Designing a minibinder against a bacterial MmcQ/YjbR family DNA-binding protein

Target sequence: MNAEDFRRIALGMADAAEGAHMGHPDFRVNGRIFATIHPDHQFGMVKLTPDQQERFVREHRATFAPEKGAWGRQGCTSVRLETADEDTLGEAMTLAWQNTATTRAAGRPRVKAARATRSSRKR

Starting binder sequence: QEKYIMYIEHKGKVTPVTFTPEGSPTTDPIILYLLWEAAFLLINNDDDDEIEDEINLDGDDDDDYRIIVRRQ

Folding the sequences together gives this model.
């Protein structure tokens, strides 16, 4: 597959909108990014859960890998576009969309004032 | 318009980079990649004052970049 195919599949998700950051496309639901295209256009990214990531990486080693850093540890998963097939990418994209479409309600501040994750630090 | 600053720690040096979500004047491909991730994190974590991450770009175990991103 290629970047245009990835884009088509991402925008096929309900209420999906295309945005950009640093000049590169992203795909959003409820204002949050569920998928991006890497600057090199050889990889995409889908926001999976850690359990979903483990399954896709195990079952599709040539295509899926964790993103680097805290992204990868939280489930963000790179997709090699050259080796991805449409059905597998469509499944991953649907999961990423589902995860992100519900995150606003669940991840929105139960406002513990606490930093529950490593992605945020004060001073 | 809101500006952001990213502090990059790599090999004991700290480099500050200011940017907006639209871009940065830098042409350094490593800094551009780090900014791409930083902008993603800011968009998905709009409640946070500060975001940090550790990124291994080259696959070397000891050649990590640490970033701290703050809203200005």
């Amino acid at each position: 597959m290629n970047a245009e195919d990835f884009r088509r599949i991402a925008l096929g998700m309900a209420d999906a909108a295309e945005g950009a950051h640093m000049g590169h496309p992203d795909f959003r639901v409820n204002g949050r990014i569920f998928a991006t295209i890497h600057p090199d256009h050889q990889f995409g990214m889908v926001k999976l859960t850690p359990d979903q990531q483990e399954r896709f990486v195990r079952e599709h080693r040539a295509t899926f890998a964790p993103e680097k850093g805290a992204w990868g540890r939280q489930g963000c998963t790179s997709v090699r576009l050259e080796t991805a097939d449409e059905d597998t990418l469509g499944e991953a994209m649907t999961l990423a969309w589902q995860n992100t479409a519900t995150t606003r309600a669940a991840g929105r501040p139960r406002v513990k004032a606490a930093r529950a994750t490593r992605s945020s630090r004060k001073r | 318009q809101e500006k952001y600053i990213m502090y990059i720690e790599h090999k004991g040096k700290v480099t500050p980079v200011t940017f907006t979500p639209e871009g940065s004047p830098t042409t350094d491909p490593i800094i551009l990649y780090l900014l791409w991730e930083a902008a993603f994190l800011l968009i998905n974590n709009d409640d946070d004052d500060e975001i940090e991450d550790e990124i291994n770009l080259d696959g070397d175990d000891d050649d990590d970049y640490r970033i701290i991103v703050r809203r200005q």

All structures and binding outcomes here were predicted by a computational model, not measured.

1. The first step was Pro21Val, in a binder loop whose backbone hydrogen-bonded to that of target Met22. The change came out ahead in the prediction and gave the current lead. Val21 kept the same bond, so the contacts did not explain the gain; freeing the loop from proline's rigid ring may have helped.

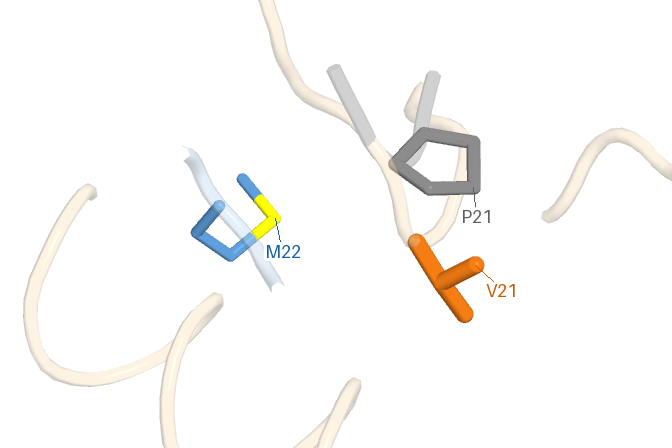
Pro21Val beside target Met22, with the old side chain gray, the new one orange and the target blue. Only one of the repeated predictions is pictured each time, with dashes for its possible hydrogen bonds; some don't hold up in repeat predictions, and the text doesn't count them.

2. Leu35Tyr altered a residue of the binder's helix that rested against target Met22. It was computed to be strongly unfavorable and was dropped. The variant could not be placed on the target with confidence, perhaps because a large ring with a polar tip did not fit where leucine had.

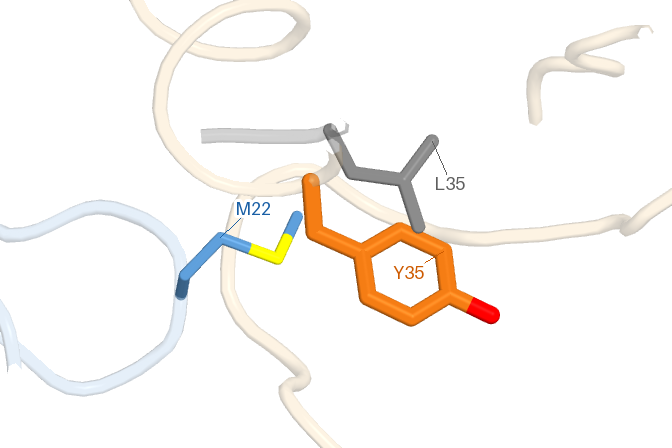
Leu35Tyr beside target Met22.

3. Trp36Val replaced a helix residue that hydrogen-bonded to target His21 and packed against target His21, Met22, His38, Pro39 and Trp71. The variant badly underperformed the current lead in silico and was discarded. No reliable binding mode emerged. Valine probably left much of this broad pocket empty, and its side chain cannot donate a hydrogen bond.

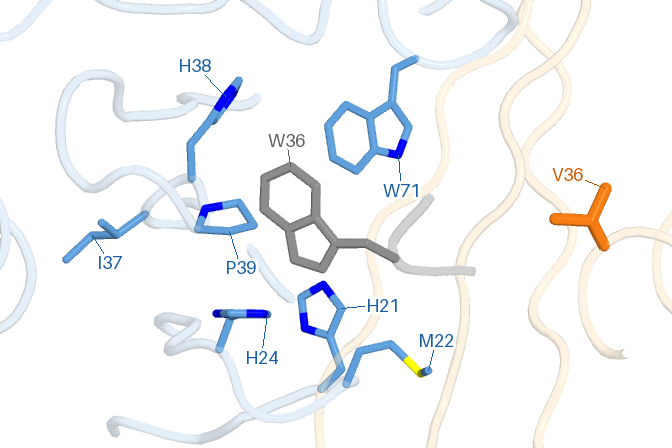
Trp36Val, overlaid on the earlier pose, among target His21, Met22, His38, Pro39 and Trp71.

4. Ile43Phe, Asp47Asn and Asp53Phe came together. In the helix, Ile43 lay against target His21, Arg28 and Ile33; loop residue Asp47 formed a salt bridge with target Arg108; and strand residue Asp53 touched target Ala70 and hydrogen-bonded to its backbone. The set came out far behind in the prediction and was rejected. Its placement was uncertain. Crowding at position 43 or lost polar contacts could have been responsible, but no single change could be blamed.

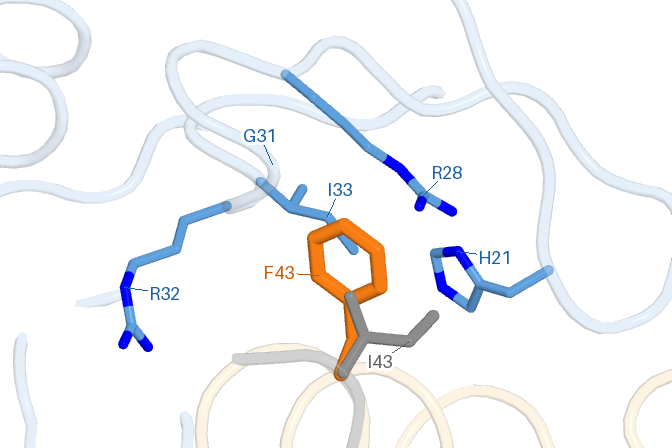
Ile43Phe, overlaid on the earlier pose, near target His21, Arg28 and Ile33.

5. Arg71His lay in the binder's last strand, where the arginine had no lasting contact with the target. The change was expected to hurt severely and was not kept. The model no longer settled on a trustworthy complex, a result the interface contacts did not explain.

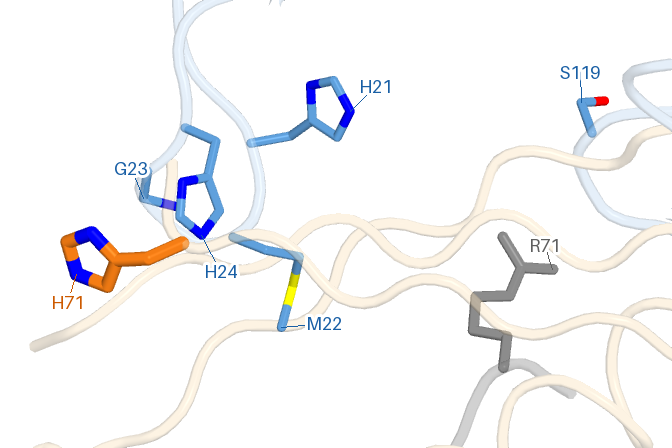
Binder Arg71His, overlaid on the earlier pose, with target His21, Met22, Gly23 and His24.

6. Asn44Glu changed a helix residue that packed against target Arg32 and Ile33 and made backbone-mediated hydrogen bonds with both. It underperformed in silico, and the current lead stood. The new geometry was too uncertain to read. Glutamate is longer than asparagine and lacks its amide donor, so it probably could not keep the bond to the backbone of target Ile33.

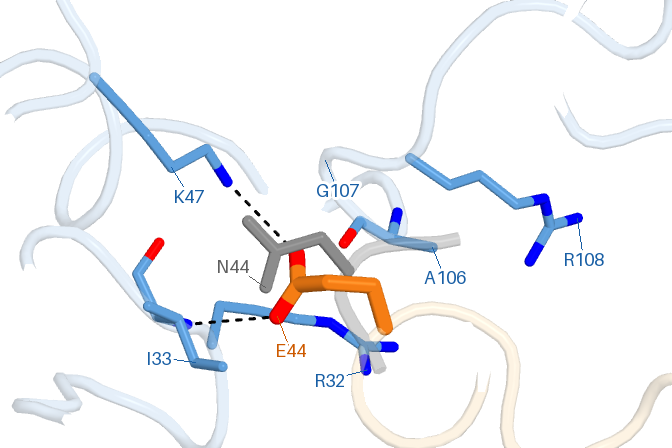
Asn44Glu with target Arg32, Ile33 and Lys47.

7. This step combined Phe40Leu and Leu41Lys in the helix with Asp46Ile in the following loop. Phe40 sat among target Ile33, Met45, Lys47, Trp71 and Cys76, Leu41 leaned on target Trp71, and Asp46 grazed target Arg32. The combination was computed to be highly unfavorable and was abandoned. It gave no dependable pose. Removing the well-surrounded aromatic ring was a plausible cause, although that change was not tested alone.

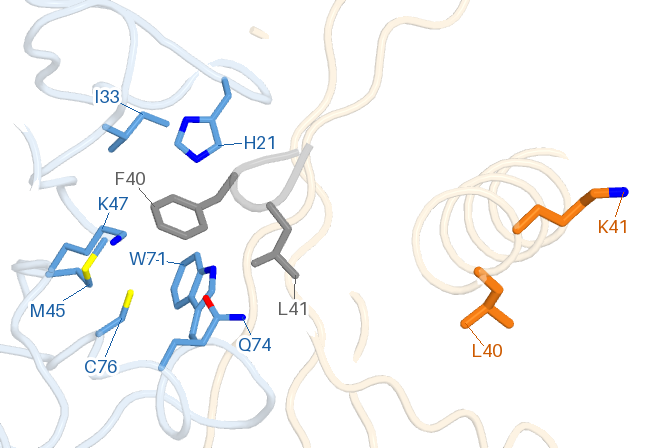
Phe40Leu and Leu41Lys, overlaid on the earlier pose, with target Ile33, Met45, Lys47 and Trp71.

8. Asp53Tyr replaced the strand residue that touched target Ala70 and bonded to its backbone. The prediction was essentially unchanged, so the current lead stayed. Tyr53 kept the packing without the bond, while the binder shifted and gained hydrogen bonds from its Tyr33 to target Trp71 and from its Glu37 to the backbone of target Ala70 and Trp71. These may have offset the loss. Tolerance of a ring here also suggested that Asp53Phe was not the main problem in step 4.

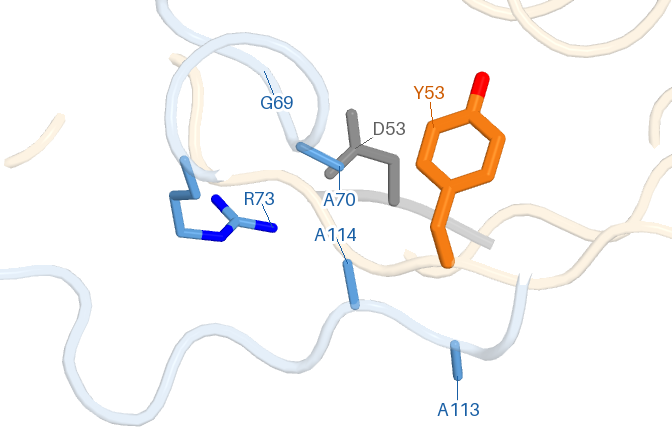
Asp53Tyr near target Gly69, Ala70 and Arg73.

9. Asp48Ala removed a charge from a loop position with no persistent target contact. The variant outperformed the current lead in silico and took its place. Ala48 had no steady partner either, but the pose moved, and binder Tyr33 now hydrogen-bonded to target Glu67 and to the backbone of target Lys68, against which it also packed. Any benefit was probably indirect, arising from the new seating or from less repulsion within a very acidic loop.

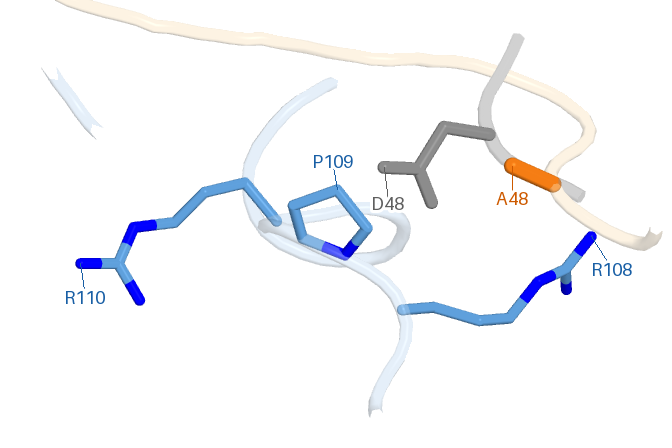
Asp48Ala with target Arg108, Pro109 and Arg110.

10. Glu22Gln neutralized a loop residue that only brushed target Ala20 and Met22. It came out about level in the prediction and was not adopted. Gln22 lightly touched target Met22 and Gly23. As the binder shifted, its Asp46 gained a salt bridge with target Arg32, its Phe19 left target Met22, and its Tyr33 lost bonds to target Glu67 and Trp71. The gain and losses may have cancelled.

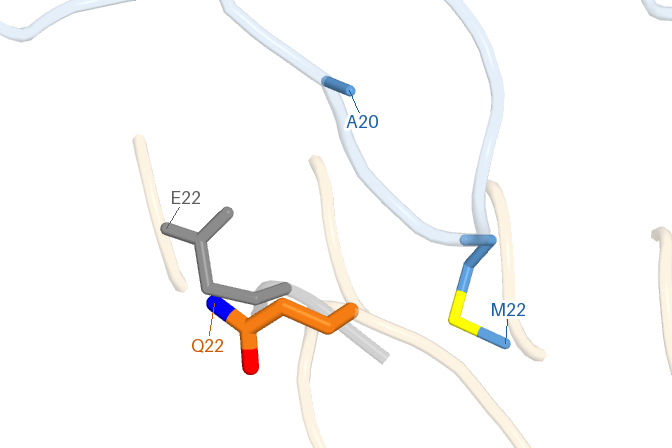
Glu22Gln beside target Ala20 and Met22.

11. Val21Pro, Glu37Tyr and Asn44Asp were tried together. Val21 held the backbone bond to target Met22; helix residue Glu37 bonded to the backbone of target Ala70 and Trp71 and lay against that tryptophan; and Asn44 contacted target Arg32 and Ile33, bonding to the latter's backbone. The trio was expected to hurt and was set aside. In a shifted pose, Pro21 kept its bond and Tyr37 held only target Trp71. Asp44 formed salt bridges with target Lys47 and Arg108 but left target Ile33. That loss and the reversal of step 1 may have outweighed the new charge pairs.

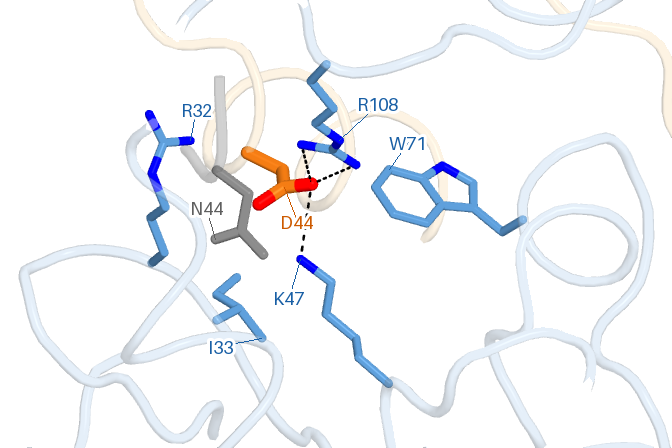
Asn44Asp among target Arg32, Ile33, Lys47, Trp71 and Arg108.

12. Next came Phe19Tyr, Asn45Val and Ala48Leu. Strand residue Phe19 rested on target Met22; in the loop, Asn45 skimmed target residues Ala106 to Pro109, and Ala48 had no steady partner. This design fell far behind in the prediction and was discarded. Tyr19 still met target Met22, Val45 grazed target Arg32, and Leu48 remained unengaged, while binder Tyr33 lost its hold on target Glu67 and Lys68. Hydrophobic loop residues with little to bury against may have been costly, but the contacts did not explain so large a drop.

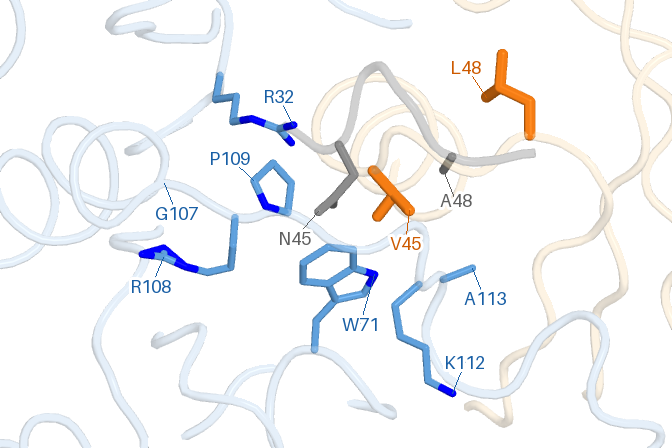
Asn45Val and Ala48Leu with target Arg32, Gly107, Arg108 and Pro109.

13. Asp49Trp in a loop accompanied Glu54Asp and Arg70Gln in the strands. Of the old residues, only Glu54 steadily engaged the target, through a backbone hydrogen bond to its Arg73. The changes were computed to be unfavorable and were not retained. The binder moved, Trp49 reached target Val111, Asp54 only skimmed target Ala70 and Arg73, and Gln70 stayed unengaged. The looser strand contact may have mattered, as may the separation of binder Tyr33 from target Glu67 and Lys68.

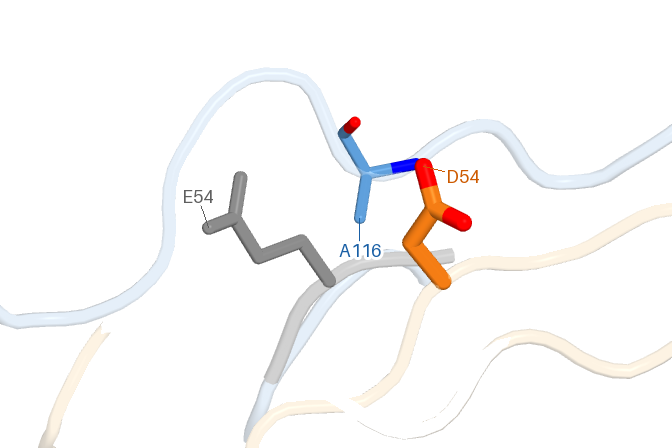
Glu54Asp with target Ala116.

14. Leu41Glu placed a charge at a helix position that, in the current lead, packed against target Pro109. The variant underperformed in silico, so leucine stayed. Glu41 touched and hydrogen-bonded to target Trp71, and binder Asp46 paired with target Arg32, but the shifted pose cost binder Tyr33 its contacts with target Glu67 and Lys68. In this background, the new bonds apparently did not repay the rearrangement.

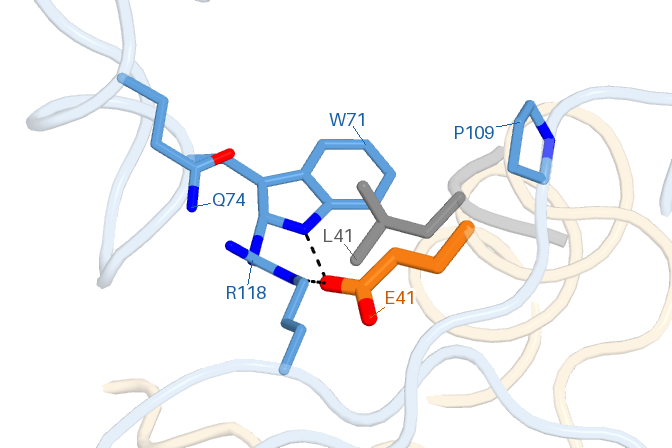
Leu41Glu with target Trp71, Gln74 and Pro109.

15. Leu32Lys and Glu37Arg in the helix were joined by Asp46Pro in the loop. Leu32 had brushed target Met22 and His24, Glu37 had packed against target Trp71 and bonded to the target backbone there and at Ala70, and Asp46 had no stable contact. The set was computed to be favorable and became the current lead. Arg37 lay against target Trp71 and bonded to the backbone of target Lys68, Pro46 packed against target Arg32, and Lys32 had no steady partner. Arginine's reach and proline's packing may both have contributed. Binder Phe19 left target Met22 and binder Tyr33 lost its bonds to target Glu67 and Lys68, so those contacts appeared dispensable here.

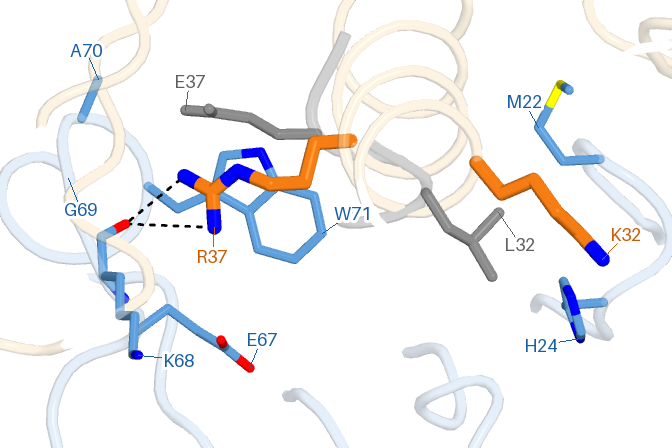
Glu37Arg and Leu32Lys with target Met22, His24, Lys68, Ala70 and Trp71.

16. Pro25Asp and Thr27Lys, at loop positions without lasting target contacts, were combined with Leu41Glu, whose leucine now rested on target Trp71. Together they came out ahead in the prediction and were carried forward. Glu41 hydrogen-bonded to target Trp71, while neither loop residue engaged the target. Since Leu41Glu alone had come out behind in step 14, context probably mattered: binder Arg37, now one helical turn away, may have suited the carboxylate, or the loop changes may have supplied the gain.

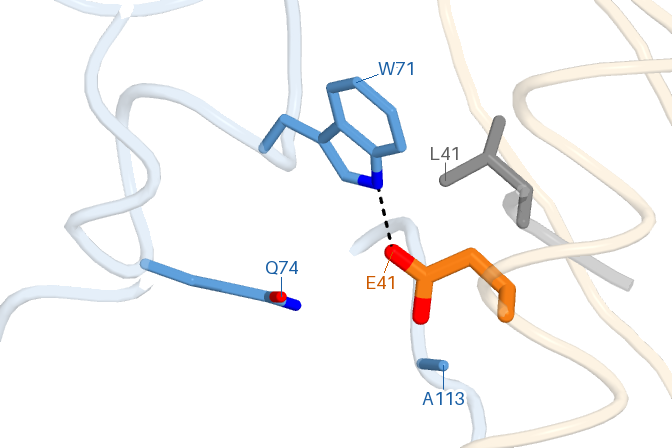
Leu41Glu with target Trp71, Gln74 and Ala113.

17. This step made Glu22Gln, Asn45His and Ile67Val. In the loops, Glu22 grazed target Met22 and Gly23, and Asn45 grazed target Arg108 and Val111; strand residue Ile67 had no regular target contact. The changes were expected to help and entered the current lead. Gln22 kept its light contacts, and the other two made no steady ones. However, the binder resettled: its Phe40 reached target Thr36, and its Glu54 gained a salt bridge with target Arg73 and a backbone-to-backbone bond with target Ala70, while its Asp53 lost the bond to that alanine. The benefit was probably indirect and could not be assigned to one change.

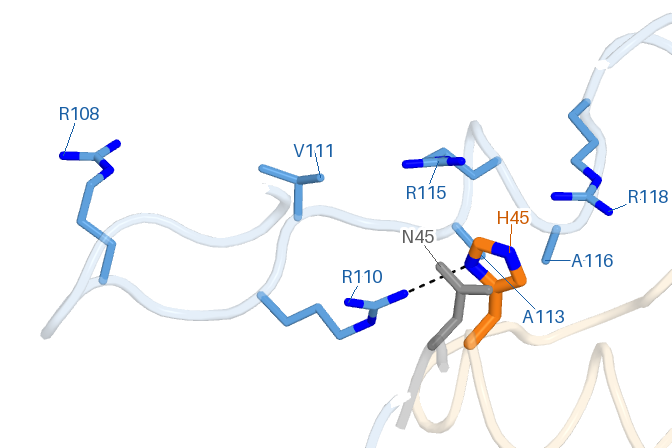
Asn45His with target Arg108, Arg110 and Val111.

18. Glu52His altered a strand residue with no sustained target contact. It made no appreciable difference in silico, and the current lead was retained. His52 did not engage the target either, which probably explained the tolerance.

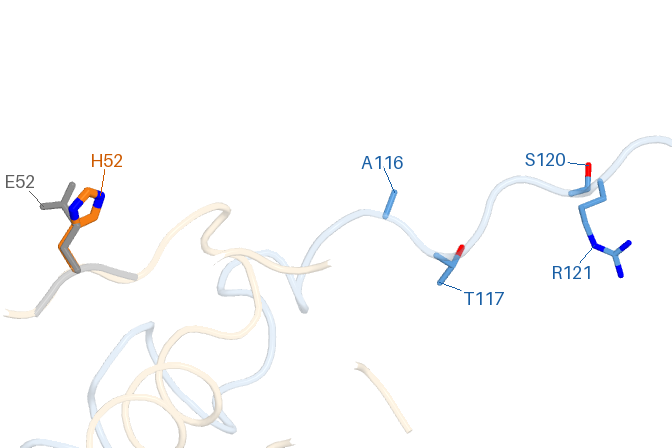
Glu52His with target Ala116, Thr117, Ser120 and Arg121.

The best design overall emerged from step 17 and carried the changes of steps 1, 9, 15, 16 and 17. It came out far ahead of the starting binder in the prediction, with a confidently modelled interface.

Final binder sequence: QEKYIMYIEHKGKVTPVTFTVQGSDTKDPIIKYLLWRAAFELINHPDADEIEDEINLDGDDDDDYRVIVRRQ

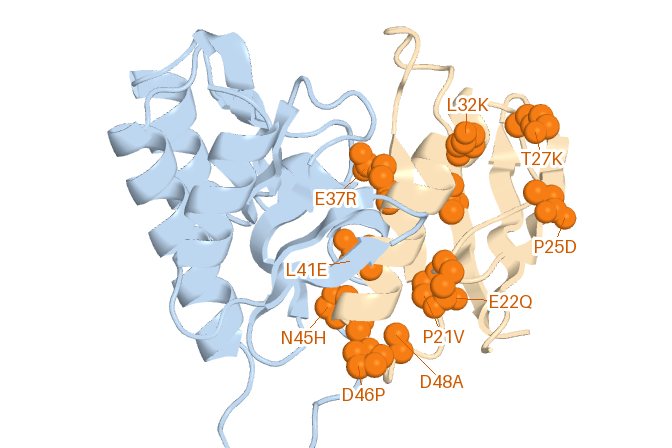
The final complex, with the target pale blue, the binder pale orange and the side chains that differ from the start as orange spheres.

For this target, the predictions favored a binder helix with a closely fitted hydrophobic face. Large aromatic residues formed its center: Trp36 spanned the target surface from His21 and Met22 to Pro39 and Trp71, and Phe40 sat among target Ile33, Thr36, Met45 and Lys47. Aliphatic residues flanked them, with Leu35 and Ala39 on target Met22, and Ile43 on target His21, Arg28 and Ile33.

Around that face, the predictions favored hydrogen bonds to the target's backbone, from binder Val21 to Met22, Arg37 to Lys68, Asn44 to Ile33 and Glu54 to Ala70. That meant valine over proline at position 21 and a neutral amide at 44. A long basic residue at 37, proline at 46 and glutamate at 41 were supported only in combinations, and a glutamate at 54 could pair with target Arg73.

The predictions argued against shrinking binder Trp36, putting tyrosine at 35 or an acid at 44, and, less certainly, shrinking Phe40 or enlarging Ile43. Extra salt bridges did not guarantee a computed gain, and positions without target contacts were not automatically free to vary: the model preferred alanine to aspartate at binder position 48, and strongly preferred arginine to histidine at binder position 71.